# Designing a nanobody against an MqsA family antitoxin

The target is a type II toxin-antitoxin system MqsA family antitoxin from the Bacteroidota/Chlorobiota group.

Target sequence: MMKKFEYCFLCSGVLVGQQVTKIQTWKGELVGIIENVPAWVCNQCGERYYDAPTLEKIDVLLSKREQPKKNLIVPAYEF

Starting nanobody, numbered sequentially: DVQLVESGGGLVHPGGSLRLSCAASGRTSSLYATGWFRQAPGKDREFVAAINLRGGSAYYADSVQGRFTISRDNDKNSVYLQMNSLKPEDTAVYYCAAKSGGRGGGGRGKIEYWGRGTQVTVSS

Here is the predicted structure of the unmutated complex.
Amino acid sequence: MMKKFEYCFLCSGVLVGQQVTKIQTWKGELVGIIENVPAWVCNQCGERYYDAPTLEKIDVLLSKREQPKKNLIVPAYEF
Amino acid sequence: DVQLVESGGGLVHPGGSLRLSCAASGRTSSLYATGWFRQAPGKDREFVAAINLRGGSAYYADSVQGRFTISRDNDKNSVYLQMNSLKPEDTAVYYCAAKSGGRGGGGRGKIEYWGRGTQVTVSS
């Protein structure tokens, strides 16, 4: 697959293809984590860009018809 | 100079669909990418989607969650945003924005052109 070099729509940074961990929240609460999501990430401002197939797959995974691969134990602290 | 004119906004019930159009006129051959932003009352303007006009690659913000599709028609100098499964949270003014290729035509330019916006209202 040929590596694509493009520039961030919001700024002059370079988009870098990488896999990211996407944190899902609802009303400010963590409801899930999706690992290894393919994204284009700006190396200057950090903006993340996704293609349509990727967003569709995320929607399927979060529909509650899919079983999670694992559950993580995450400490929560009170300030 | 480039002028951008949005159309296709309106009032729609939740779950409905709208297709926004952004027609570009003027020196459109200098454009590198065109995209959409939206701004709801009392909120900051946020990125929605963009398309590279030369290669056709489309990119989306996380918030659209697979419900929107950006596309282009080079013969009409137009970019479209197909919005499906609309929710009240999608209510906003939608702005078309474009950037030129910058010096050397390589896509390093800033967003230089903005449309006036088109209102999308999702309400029962």

Every structure and binding outcome here is computed, and none has been measured.

## Round 1: G55E

My guess from the predictions is that G55E leaves binding about unchanged. It adds a negative charge to the binder's CDR2, but neither version has a reliable placement on the target, so there are no contacts to interpret. The starting design stays.

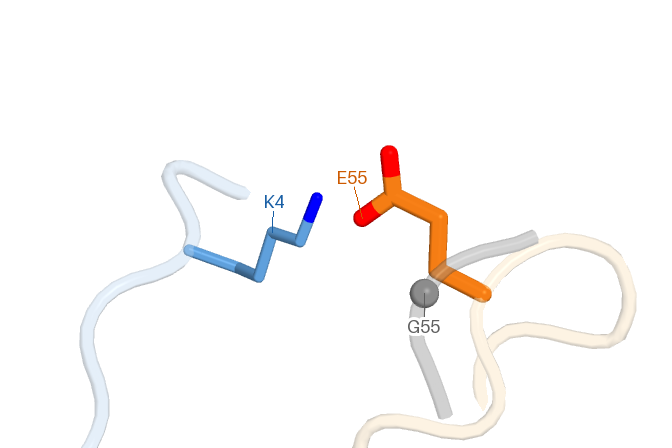
G55E near target Lys4, with the old side chain in gray, the new in orange and target residues in blue. Only one of the repeated predictions is pictured each time, with dashes for its possible hydrogen bonds; the text goes by what most predictions agree on, which may be fewer bonds.

## Round 2: G106A+R108N

Following G106A+R108N, the target is predicted to be bound less well than by the starting design. CDR3 loses a flexible glycine and a positive charge. The binding position remains uncertain, leaving the decline unexplained, and the pair is dropped.

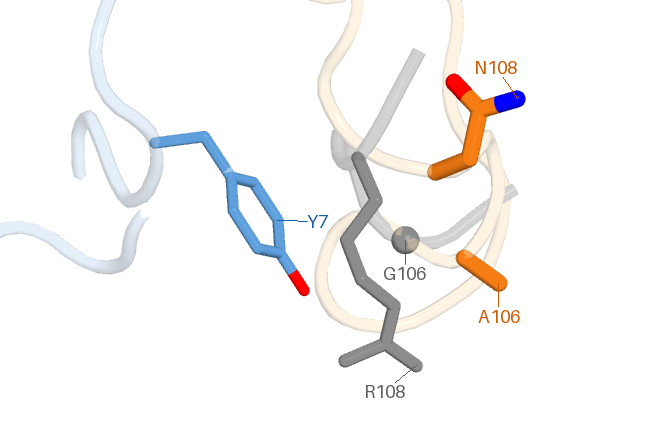
G106A+R108N with target Tyr7.

## Round 3: N52E

With N52E engineered in, the target should find the binder a looser partner, according to the model. A neutral CDR2 amide becomes a longer, acidic side chain. There are no trustworthy contacts to say why, and the substitution is set aside.

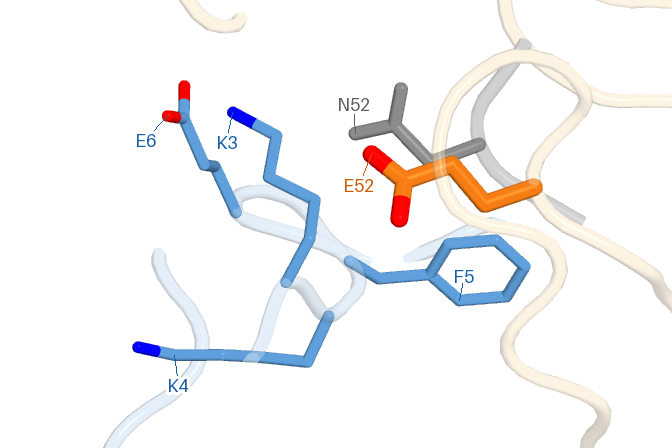
N52E with target Lys3, Lys4, Phe5 and Glu6.

## Round 4: G107L+R108E

The thing to know about G107L+R108E is that it weakens the predicted interaction. CDR3 gains a hydrophobic side chain and has a charge reversed, yet the binder still finds no definite site. Neither change is kept.

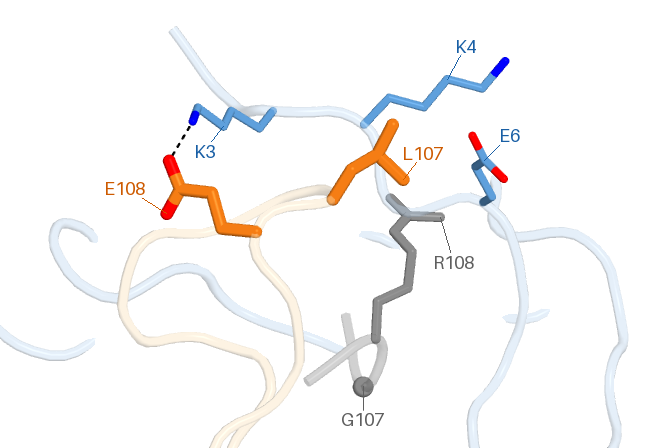
G107L+R108E with target Lys3, Lys4 and Glu6, the old binder overlaid on the new pose.

## Round 5: G35I+A97K

If G35I+A97K were made, binding would be expected to suffer. Small residues at the end of CDR1 and the base of CDR3 become large ones, which might crowd the nanobody's own fold. No dependable complex supports that idea, and the pair is discarded.

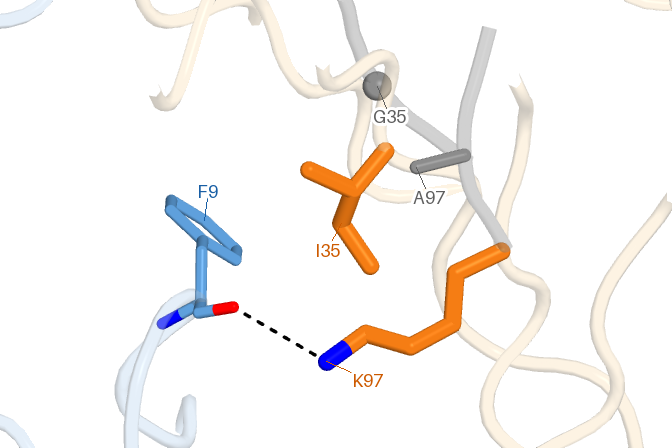
G35I+A97K with target Phe9.

## Round 6: A97Y+K99F

The binder bearing A97Y+K99F is modelled as engaging the target less tightly than the starting design. Aromatic rings replace an alanine and a lysine early in CDR3. Docking stays uncertain, so the cause is unclear, and both are left behind.

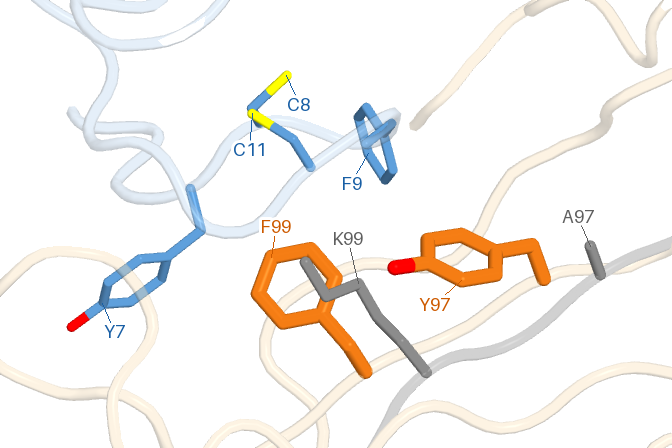
A97Y+K99F with target Tyr7, Cys8, Phe9 and Cys11.

## Round 7: A33K+I111L

My reading of the model is that A33K+I111L weakens binding. CDR1 takes on a long, positive side chain, while CDR3 gets a conservative hydrophobic swap. Without a settled complex, neither can be blamed, and the starting design stands.

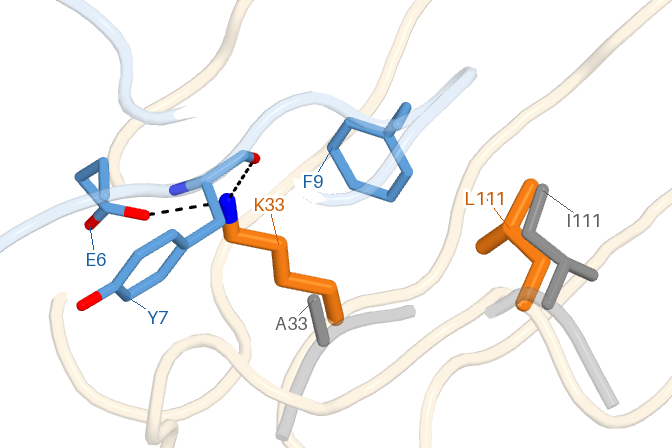
A33K+I111L with target Glu6, Tyr7 and Phe9.

## Round 8: Y32R+Y59N

After Y32R+Y59N, the target is predicted to be bound about as well as before. Tyrosines in CDR1 and CDR2 give way to a charged and a polar residue. The binder still lacks a clear position, and the pair is not adopted.

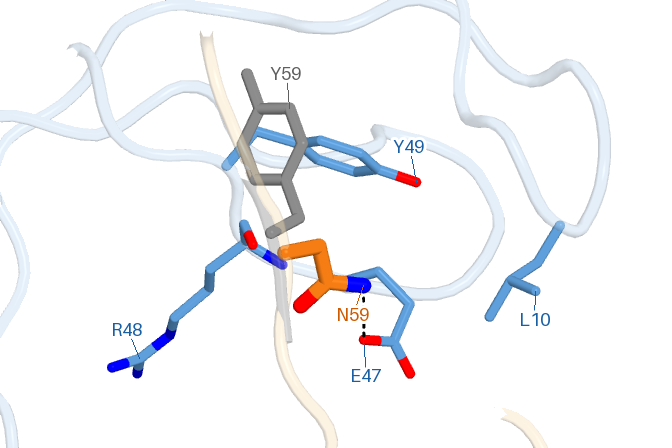
Y59N with target Leu10, Glu47, Arg48 and Tyr49, the old binder overlaid on the new pose.

## Round 9: N52E+Y59L

Given N52E+Y59L, the target is expected to find the binder a far tighter partner. A well-defined complex appears, in which the binder's Glu52 rests against target Phe5 and its Leu59 nestles among target Phe5, Trp40 and Tyr49.

N52E alone did worse in round 3, so adding Leu59 makes the difference, though whether it needs Glu52 is untested. Leucine's compact, nonpolar side chain plausibly fits this aromatic patch better than a larger tyrosine. Both substitutions carry forward in the best design so far.

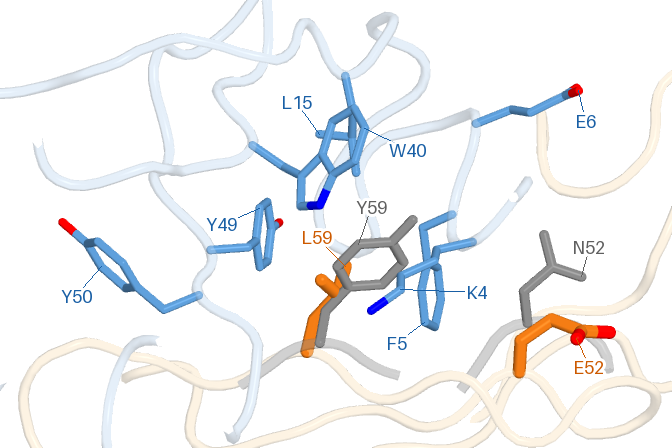
N52E+Y59L with target Lys4, Phe5, Glu6, Leu15, Trp40, Tyr49 and Tyr50.

## Round 10: A33N

A33N leaves the predicted strength of the interaction about where it was. In CDR1, Ala33 sits against target Phe5 and Phe9, whereas the polar asparagine only grazes them. The binder's Lys99 also loses its hydrogen bond to the target's Cys8 backbone and its contact with Phe9. The contacts don't explain why these losses go unpunished. Ala33 stays.

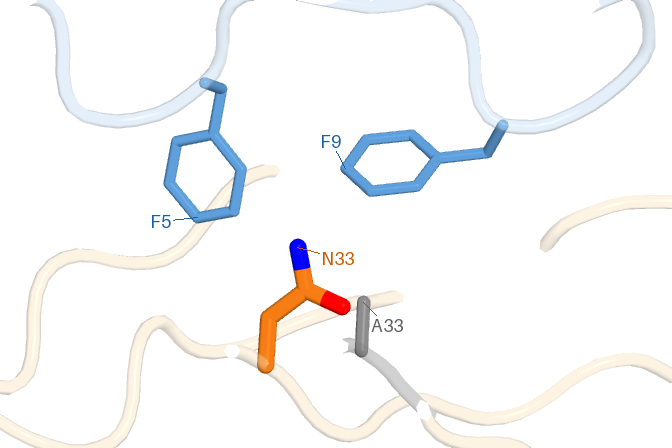
A33N with target Phe5 and Phe9.

## Round 11: G55E+K99F

If G55E+K99F were made, binding would be greatly improved, the model suggests. Gly55 had no lasting contact, but Glu55 forms a salt bridge with target Lys4. In CDR3, Phe99 gives up lysine's Cys8 backbone hydrogen bond and Phe9 contact to lie against target Phe5. In the framework, Phe47 takes over from Phe37 against target Leu10, and Asp62 leaves target Lys22.

Opposite charges and neighboring aromatic rings are both sensible matches, so the credit cannot be divided. Neither substitution helped in its earlier round, perhaps because the binder had no defined footing then. Both are kept.

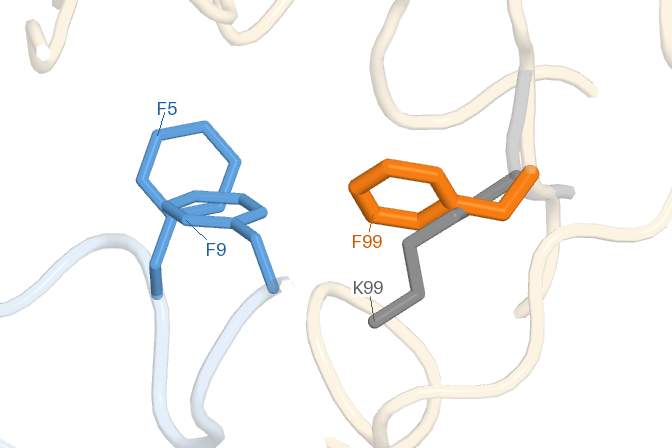
K99F with target Phe5 and Phe9, the old binder overlaid on the new pose.

## Round 12: I51E+G109S

With I51E+G109S, the binder is predicted to engage the target less tightly than the best design so far. Ile51 in CDR2 brushed target Phe5 and Gly109 in CDR3 brushed target Tyr7, and their replacements hold no steady contact.

The binder's Tyr32 loses a hydrogen bond to the target's Lys4 backbone, and its Ala33 and Ala50 leave Phe5. New contacts from binder Phe37, Ser57 and Asp62 apparently don't compensate. Position 51 usually faces a nanobody's core, where a charge could distort CDR2. The pair is dropped.

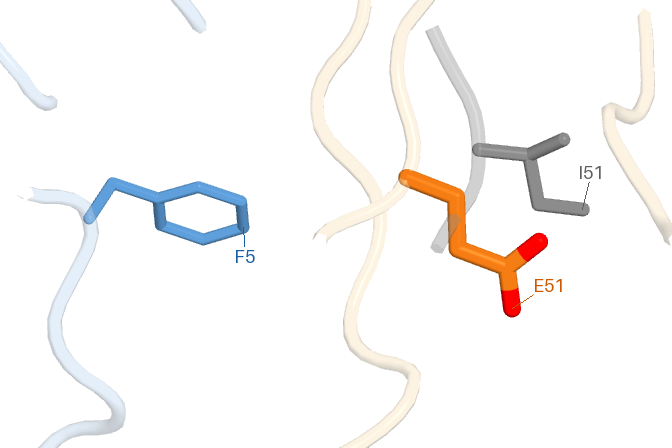
I51E with target Phe5.

## Round 13: L59I+F99Q

My guess from the modelling is that L59I+F99Q weakens binding sharply. The binder's Leu59 touched target Phe5, Phe9, Trp40, Tyr49 and Asp51, but isoleucine keeps only Phe5 and Tyr49. Gln99 trades the Phe5 contact for Phe9 and hydrogen bonds to the backbone of target Tyr7 and Cys8. Target Leu10 switches back from binder Phe47 to Phe37.

Isoleucine branches closer to the backbone and may fill the patch poorly, although losing the ring at 99 could matter as much. Neither is kept.

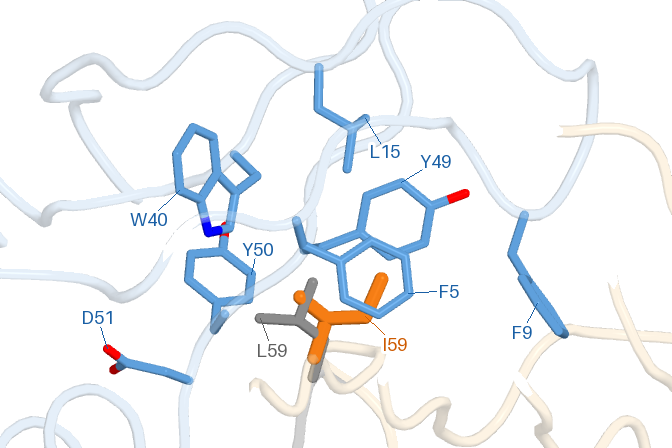
L59I with target Phe5, Phe9, Leu15, Trp40, Tyr49, Tyr50 and Asp51.

## Round 14: S57Y

Following S57Y, the target is predicted to be bound better than by the best design so far. In CDR2, Ser57 touched only target Lys4. Tyrosine keeps that contact, reaches target Phe5 and Asp51, and hydrogen bonds to target Trp40 and Asp51. A ring tipped with a hydroxyl seems to suit this border between aromatic and polar surface. As the only change, it earns the credit and carries forward.

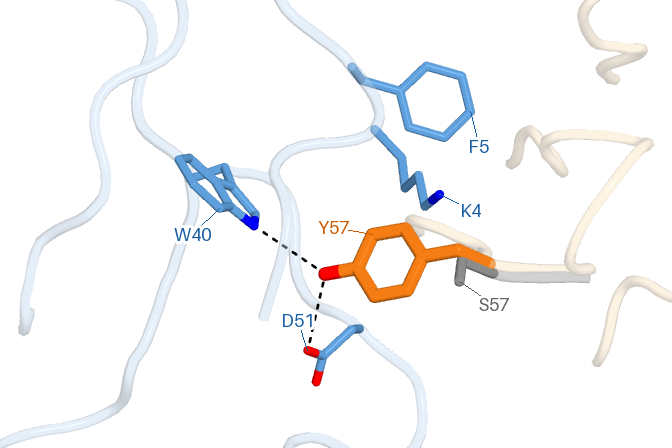
S57Y with target Lys4, Phe5, Trp40 and Asp51.

## Round 15: I51V+R103K

With I51V+R103K built in, the target is expected to find the binder an essentially unchanged partner. Val51 skims target Phe5 as isoleucine did. In CDR3, Arg103 lightly touched target Lys3, Lys4, Glu6 and Tyr7, and lysine makes no stable contact. Conservative swaps at such marginal positions appear to matter little, and these are not adopted.

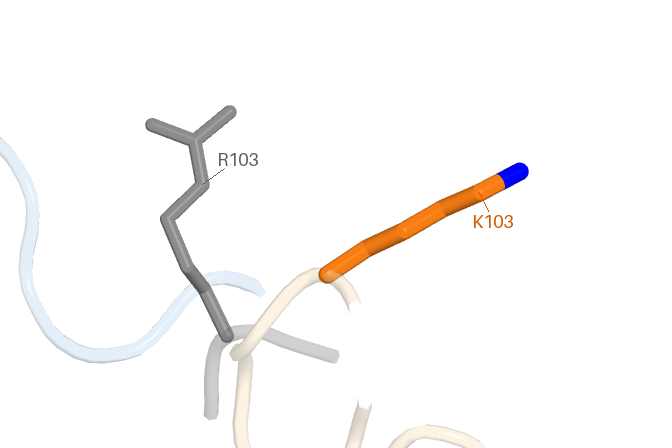
R103K with the old binder overlaid on the new pose and no target residue close enough to draw.

## Round 16: I51R+L59N

The thing to know about I51R+L59N is that it greatly weakens the predicted interaction. The binder no longer has a reliable placement. Asparagine is a polar stand-in for Leu59 against the target's aromatic patch, and arginine brings bulk and charge to a position that scarcely reached target Phe5. Either could be responsible, and both are discarded.

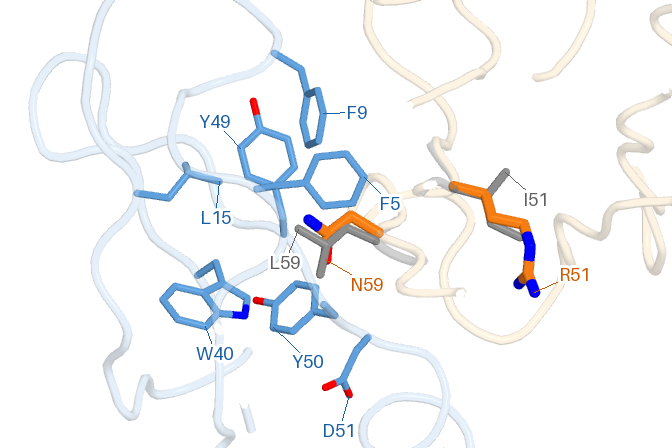
I51R+L59N overlaid on the earlier pose, with target Phe5, Phe9, Leu15, Trp40, Tyr49, Tyr50 and Asp51.

## Round 17: Y32N+Y57N

If Y32N+Y57N were made, binding would be expected to be severely compromised. The binder's Tyr32 lay against target Lys4 and hydrogen bonded to its backbone, while Tyr57 linked target Lys4, Phe5, Trp40 and Asp51. With both replaced, the docking becomes uncertain. Asparagine can hydrogen bond but probably lacks the necessary reach and flat surface. The tyrosines stay.

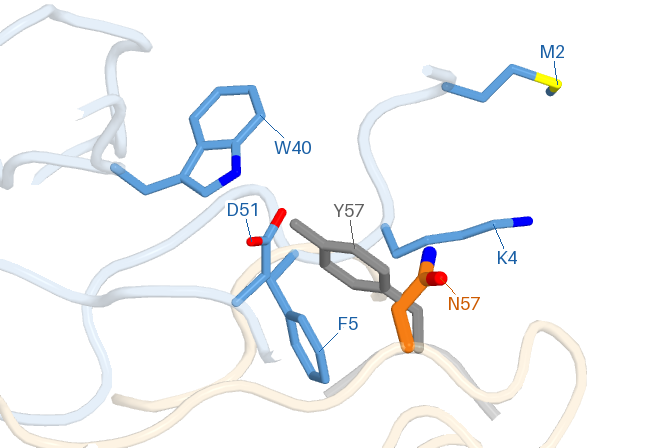
Y57N overlaid on the earlier pose, with target Met2, Lys4, Phe5, Trp40 and Asp51.

## Round 18: A33I+L59R

The binder bearing A33I+L59R is modelled as engaging the target far less tightly than the best design so far. Ala33 touched target Phe5 and Leu59 filled the aromatic patch, but the variant has no well-defined complex. Isoleucine may crowd Phe5, or arginine's length and charge may be unwelcome among the rings. The pair is dropped.

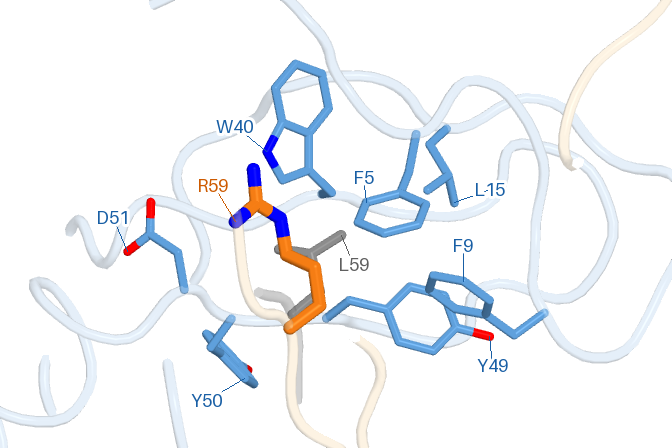
L59R overlaid on the earlier pose, with target Phe5, Phe9, Leu15, Trp40, Tyr49, Tyr50 and Asp51.

## What this target wants

The best design overall comes from round 14 and carries N52E+G55E+S57Y+Y59L+K99F. It is predicted to bind far better than the start, with a confidently modelled interface.

Final sequence: DVQLVESGGGLVHPGGSLRLSCAASGRTSSLYATGWFRQAPGKDREFVAAIELREGYALYADSVQGRFTISRDNDKNSVYLQMNSLKPEDTAVYYCAAFSGGRGGGGRGKIEYWGRGTQVTVSS

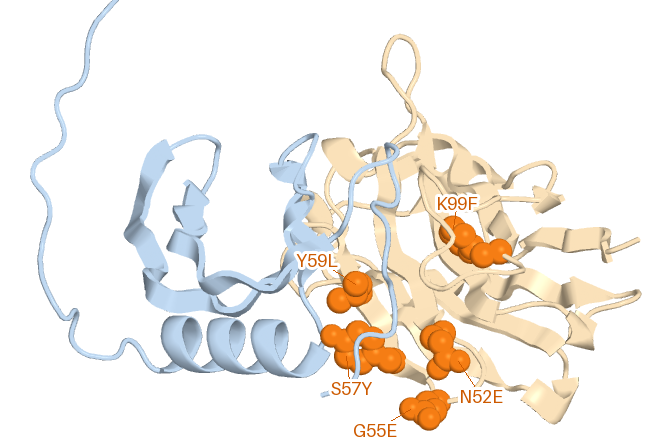
The final complex, with the target in pale blue, the binder in pale orange and changed side chains as orange spheres.

The predictions favor nonpolar cover for the target's Phe5, Phe9, Trp40 and Tyr49. On the binder, that means leucine at 59, supported by small alanines at 33 and 50 and phenylalanines at 37, 47 and 99. Phe99 lies against target Phe9 in the final model.

Around that center, they favor tyrosines that combine packing with hydrogen bonds: Tyr57 to target Trp40 and Asp51, and Tyr32 to the target's Lys4 backbone. The binder's Tyr60 adds a backbone-to-backbone hydrogen bond with target Tyr50. Acidic side chains suit the target's lysines, with Glu52 touching Lys4, Glu55 forming a salt bridge to it, and Asp62 forming one to Lys22.

The predictions disfavor replacing Leu59, even with isoleucine, putting a charge at 51, or swapping the aromatics at 32, 57 and 99 for amides. Each of those warnings comes from paired substitutions, so the individual costs remain uncertain.